Designing a minibinder against an intracellular protease from Pseudomonadota

How does a small protein hold on to a surface where greasy side chains lie among acids and amides? The nonpolar groups favor being covered, while the polar ones need new partners for any water they give up. That was the problem posed by a largely helical site on our target, an intracellular protease from Pseudomonadota.

Here is the target sequence, which may be one domain of the protein: MKHVLILSTNGFEQSELMDPKANLENAGIKTTVASLEDGEIKGWDGGDWGKSVAVDITVGDVKVDDYDALLLPGGQINPDLLRVNDDAVQIVRDFAKADKPIAAICHAPWLLIEAGLVEGKTLTSYHSISTDMKNAGANFVDQEVARDGNLITSRNPDDIPAFSQALIDMVEGSAAKAA

And here is the starting minibinder, 94 residues long: GKKRKKLRMFFSFRKKGGKVVMKFLIRIIEVDEDDEDEDDEDAGKSLEEQFEDNVEFAAKQLKRFVEDNKGLDFEEAEKDMLKMKKEEMKKALQ

Modelled complex:
Amino acid sequence: MKHVLILSTNGFEQSELMDPKANLENAGIKTTVASLEDGEIKGWDGGDWGKSVAVDITVGDVKVDDYDALLLPGGQINPDLLRVNDDAVQIVRDFAKADKPIAAICHAPWLLIEAGLVEGKTLTSYHSISTDMKNAGANFVDQEVARDGNLITSRNPDDIPAFSQALIDMVEGSAAKAA
Amino acid sequence: GKKRKKLRMFFSFRKKGGKVVMKFLIRIIEVDEDDEDEDDEDAGKSLEEQFEDNVEFAAKQLKRFVEDNKGLDFEEAEKDMLKMKKEEMKKALQ
């Protein structure tokens, strides 16, 4: 059974965590929600706080070897808080070092910038951070999904079905094609 | 290895102006039976059976979404979902 780690904190765009999580579960892929603290993290929905999600593990307890891929939901608040947390950024680096899929949507590509993964890569993001991506060295594209090596990026909630497909394809196709 | 076809459905739900905005993507892939998990509930099911299972899953998620978001009508949203998935299934079979 494949297992995806979802790294998020408070202020995640509700649909960008919950819908990809449901899509992974529907594909028979296990999910684990990692965050900065135990308990719950609260989503952001339409300009206000939304539904909460339980935290399964804290960032200090994450072992990359336990997971097949990393999912980074967006929202503006969530990745803004994560990008200044050394343990959170180190998880992103560790998945990259292990050559495992990393999928980031909306503002979550800020975490790819902090981890030093962007230069020379063809990536997308939420439109408001495109200059950040370009300044970090991305070949920025305005596409529903951009895939470069182990990196998958998407722009906003409208992209979630294609984003989910790309992540699941890489998680399952990487295993099938590695032989 | 023998190969079989497997159906995948991807979705998102959002609230906009008191209505559910939903998107679906349906894809049919080939899988090697040697690479399948023994616990795969789709093993031995036809594409039509897999389609109906995915519809049921999506309907459960839609119900949860409507319960979490005040002012939405589940019956109206479910009718819209059923129309959209028929259209998306036709695309996937092409």

Every structure and binding outcome here was predicted by computation, and none was measured.

The starting binder met the target with two strands and its first helix. Each design was made from the best one so far, which I will call the baseline, and was compared with it. All changes were made in the binder.

1. R8->I, in the first strand, was predicted to destabilize the complex. The arginine had rested against target A27 and formed a salt bridge with target E172. Isoleucine still touched A27 but had no charge to offer the glutamate. New interactions appeared elsewhere, including a salt bridge from binder K15 to target D45, while binder F11 and Q61 came away from target A22. The missing bridge to E172 was a likely cause, and the baseline stayed.

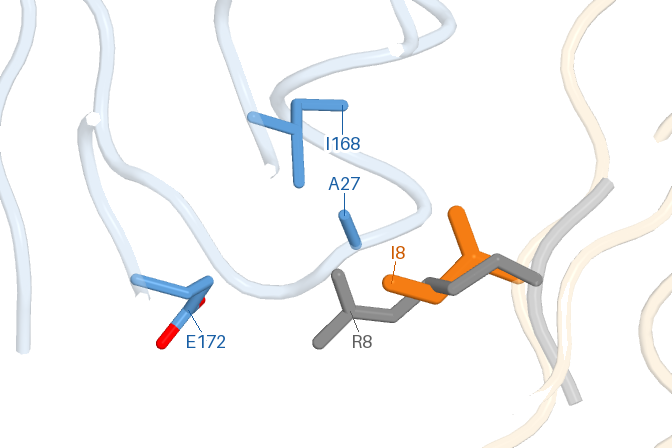
R8->I, with the old side chain in gray, the new one in orange, and target A27, I168 and E172 in blue. Only one of the repeated predictions is pictured each time, with dashes for its possible hydrogen bonds; the text follows the consensus of the predictions, so the two can differ.

2. With F11->Y in the first strand and D68->E in the first helix, predicted binding was reduced. Both changes looked harmless locally. Tyrosine kept the contact with target A22 and the backbone hydrogen bond to target N23, and glutamate kept the salt bridge to target K51. Along the binder's helix, however, N54 lost its hydrogen bond to target N26, and F57 and Q61 left A22. The added hydroxyl or the longer acid may have nudged the helix, but their effects could not be separated.

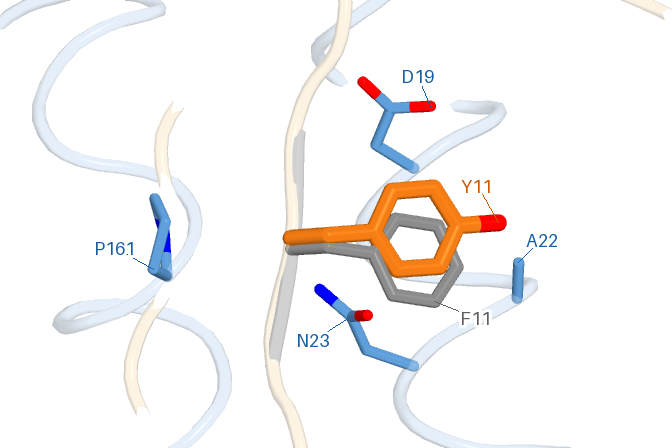
F11->Y beside target D19, A22, N23 and P161.

3. N54->G, in the first helix, was expected to give a weaker binder. The asparagine had hydrogen-bonded to target N26, a natural pairing because amides both donate and accept. Glycine made no lasting contact, and binder Q61 also lost touch with target A22. Removing the amide probably mattered, and glycine may have loosened the helix too.

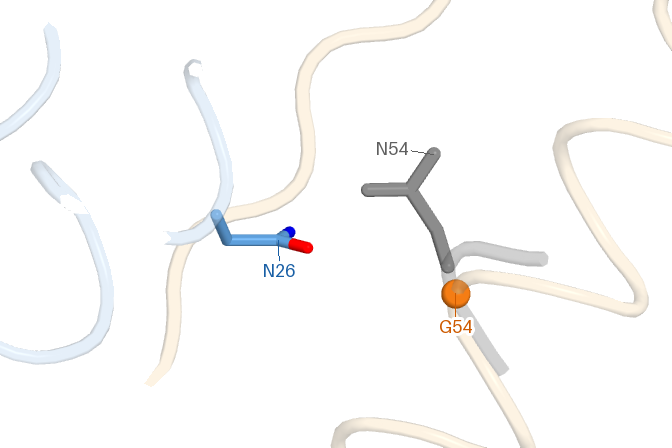
N54->G beside target N26.

4. Back in the first strand, F11->G was expected to hurt. Phenylalanine had lain against target A22 while its backbone bonded to target N23. With glycine, the binder could not be placed reliably on the target, so there were no new contacts to inspect. Glycine can still make backbone hydrogen bonds, so I would suspect the lost ring or a floppier strand.

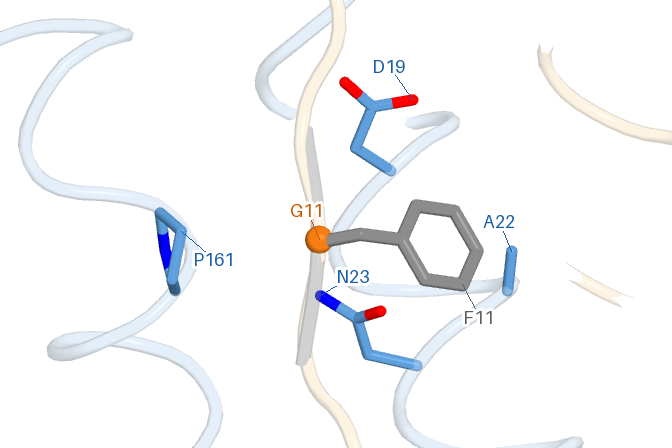
F11->G with target D19, A22, N23 and P161.

5. R27->E, in the second strand, was predicted to destabilize the complex severely. The arginine had leaned on target Q165, and after the charge reversal the binder's position became uncertain. This stretch of the target carried acids, including D169 and E172, so repulsion was a plausible explanation, though no dependable structure showed it.

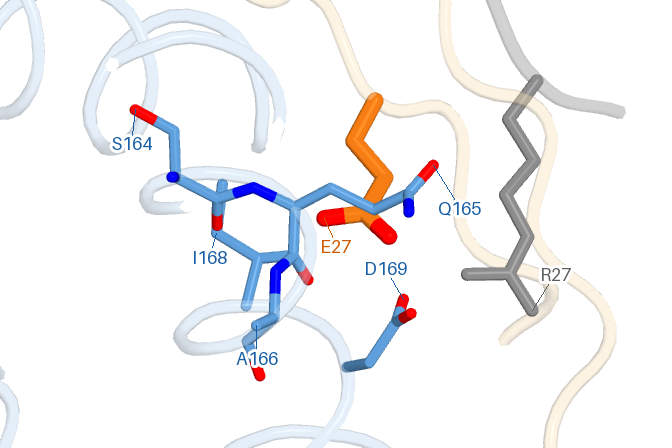
R27->E, overlaid on the earlier design's pose, with target S164, Q165, I168 and D169.

6. Predicted binding was reduced by S12->D, in the first strand. The small, neutral serine had fitted against target D19, I160 and P161. Aspartate gave up P161 and put its negative charge close to that of D19. Binder R14 picked up a contact with target S15, while binder Q61 lost target A22. The crowding of like charges seemed the simplest reading.

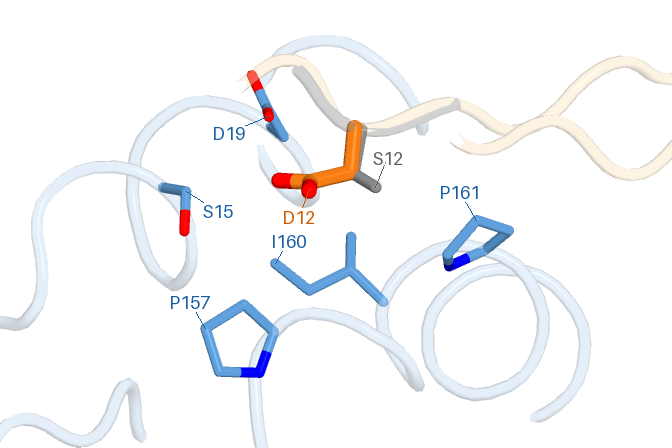
S12->D among target S15, D19, P157, I160 and P161.

7. The design combining R8->H and R27->K, one in each strand, was expected to be a weaker binder. It yielded no trustworthy arrangement to compare with the old contacts at target A27, E172 and Q165. Histidine is shorter than arginine and mostly neutral, so it would probably serve E172 poorly. Lysine keeps the charge but lacks arginine's broad, flat tip. Either change, or both, could have been responsible.

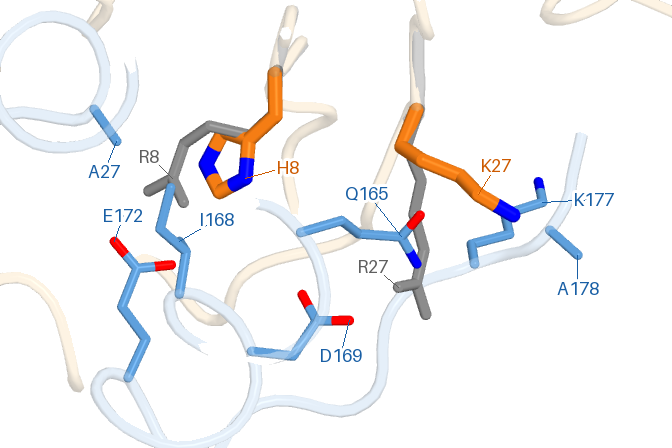
R27->K and R8->H with target A27, Q165, I168, D169 and E172.

8. When R8->H was paired with S12->W, both in the first strand, predicted binding was sharply reduced. Again the binder's placement was unresolved. Besides endangering the salt bridge to target E172, this design put the largest side chain where serine had nestled against target D19, I160 and P161. Crowding was a reasonable guess, but neither change was tested alone.

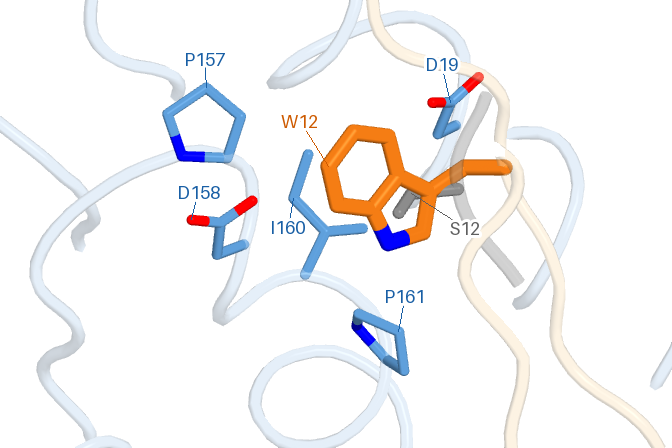
S12->W among target D19, P157, D158, I160 and P161.

9. G17->N in a loop, together with E78->K in the second helix, was predicted to stabilize the complex. Neither position had a persistent contact with the target before or after, and the only difference at the interface was that binder S12 no longer rested on target D19. The contacts therefore did not explain the gain. A less flexible loop might have contributed, as might a more positive binder facing an acidic site. Both changes were carried into the new baseline.

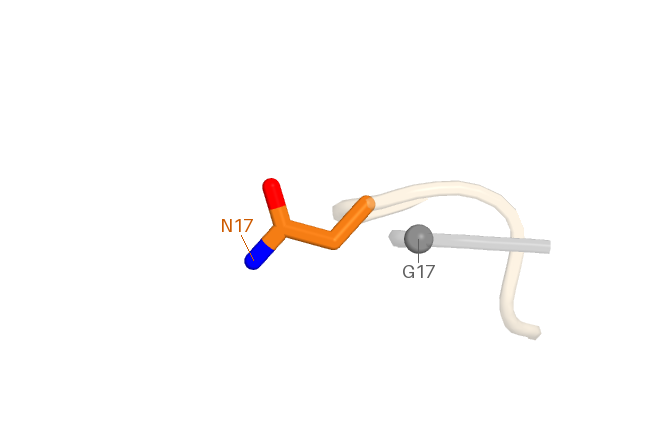
G17->N, with no target residue near enough to draw.

10. S46->T in a loop and K78->E in the second helix were together expected to hurt. Neither position engaged the target in either form, although binder D37 gained a hydrogen bond to the backbone of target M1. Since this design undid the earlier charge swap, it hinted that lysine was preferable at 78, but the accompanying threonine left that unproven. The baseline kept S46 and K78.

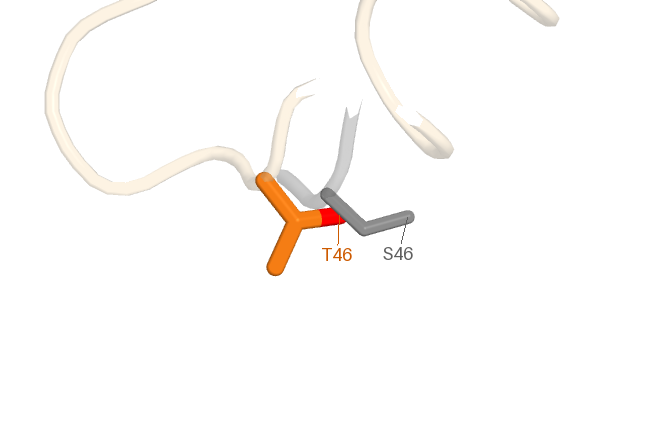
S46->T, with no target residue within drawing range.

11. K85->M, in the second helix, was expected to make a much stronger binder. Neither lysine nor methionine held any steady contact with the target. Elsewhere, binder D37 bonded to the backbone of target M1 and binder R14 drew away from target P157. That hardly explained the result, since the same D37 bond had appeared in the previous design. Perhaps a nonpolar side chain settled better into the binder's own fold. M85 joined N17 and K78 in the baseline.

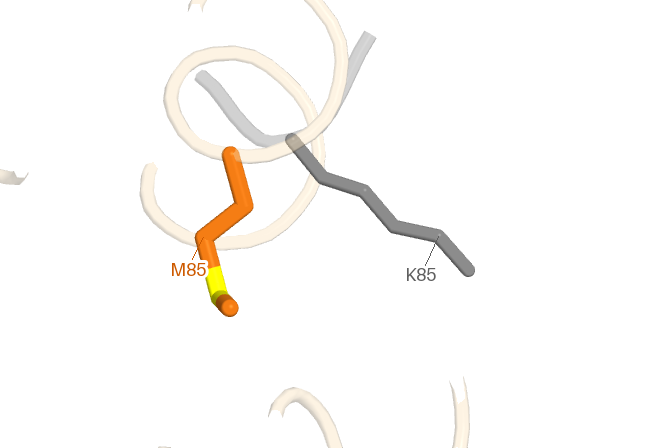
K85->M, with no target residue close enough to show.

12. F13->P in the first strand, with N54->S in the first helix, was predicted to destabilize the complex greatly. The backbone of F13 had hydrogen-bonded to target D19, whereas proline, which has no backbone NH to donate, only grazed it. Serine, shorter than asparagine, lost the bond to target N26. Binder F11 also lost its packing against target D19, A22 and N23, although binder R14 regained target P157. This suggested a distorted strand, but the blame could not be assigned to one change.

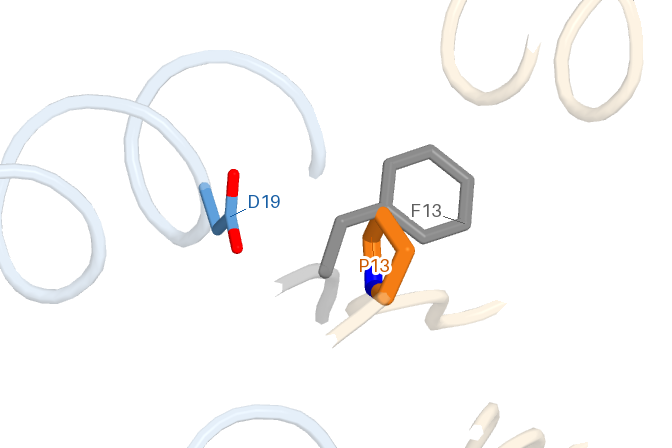
F13->P beside target D19.

13. With N54->L alone, predicted binding was greatly reduced. Leucine is close to asparagine in size, but its side chain cannot hydrogen-bond, and it scarcely reached target N26. Binder F57 also left target A22, and binder D37 let go of target M1. Glycine, serine and leucine had now all failed to keep the N26 bond, which pointed to a need for both the reach and the polarity of asparagine.

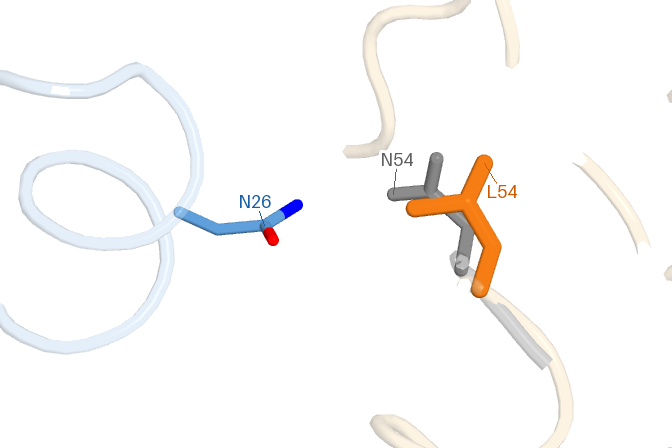
N54->L beside target N26.

14. Q61->N in the first helix and M89->F in the second left predicted binding essentially unchanged. In this baseline Q61 only brushed target A22, as did its replacement, and position 89 had no regular target partner either way. Binder F11 lost its packing on target N23, and binder D37 its bond to target M1, at no evident net cost. These peripheral positions appeared to tolerate the pair, but neither change was kept.

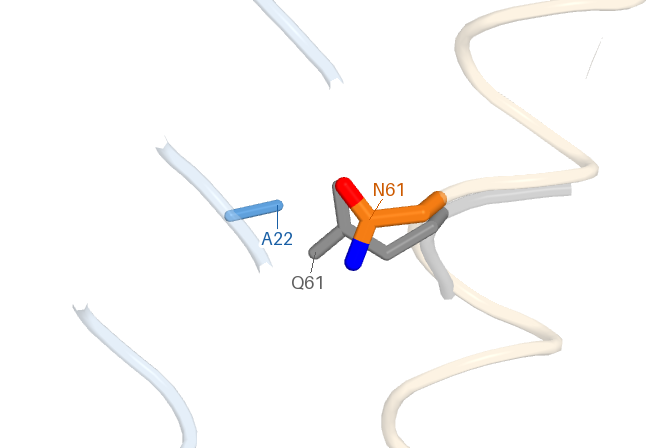
Q61->N beside target A22.

15. D37->V, in a loop, was expected neither to help nor to hurt appreciably. Aspartate had hydrogen-bonded to the backbone of target M1, and valine made no stable contact. That bond had come and gone across earlier designs, so it was probably worth little, as is common where water competes for a loop's polar groups. The baseline stood.

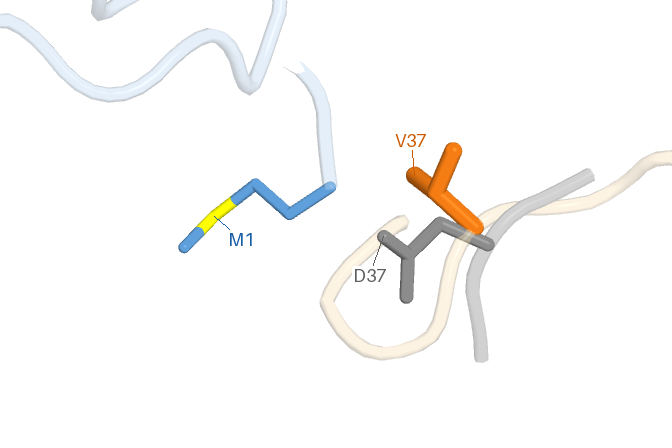
D37->V beside target M1.

The best design overall was the eleventh, which carried G17->N, E78->K and K85->M. Its interface was modelled with confidence, and it was expected to be a far stronger binder than the starting design.

Here is its sequence: GKKRKKLRMFFSFRKKNGKVVMKFLIRIIEVDEDDEDEDDEDAGKSLEEQFEDNVEFAAKQLKRFVEDNKGLDFEEAKKDMLKMMKEEMKKALQ

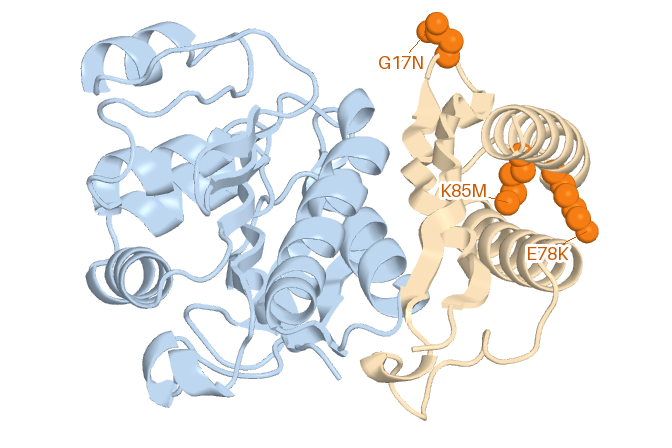
The whole final complex, with the target in pale blue, the binder in pale orange, and the side chains that differ from the start as orange spheres.

So what did this target want? The predictions favored a first strand that combined backbone hydrogen bonds, from binder F11 and F13 to target N23 and D19, with aromatic packing. Binder F11 covered target A22, and binder F10, which was never varied, spread across target N23, P161, S164, Q165 and I168. They favored a small, neutral residue at binder position 12, asparagine at 54 facing target N26, and arginines at 8 and 27 facing target E172 and Q165. Binder R14, K23 and D68 supplied opposite charges for target D158, E144 and K51, and binder L25 and F57 added packing, though none of these was tested alone.

The predictions argued against acids at binder positions 12 and 27, glycine at 11, and giving up the charge at 8 or the amide at 54. Less certainly, they disfavored bulk at 12 and proline at 13. They favored keeping the contact residues intact while carrying methionine at 85 and the pair N17 and K78, all away from the interface.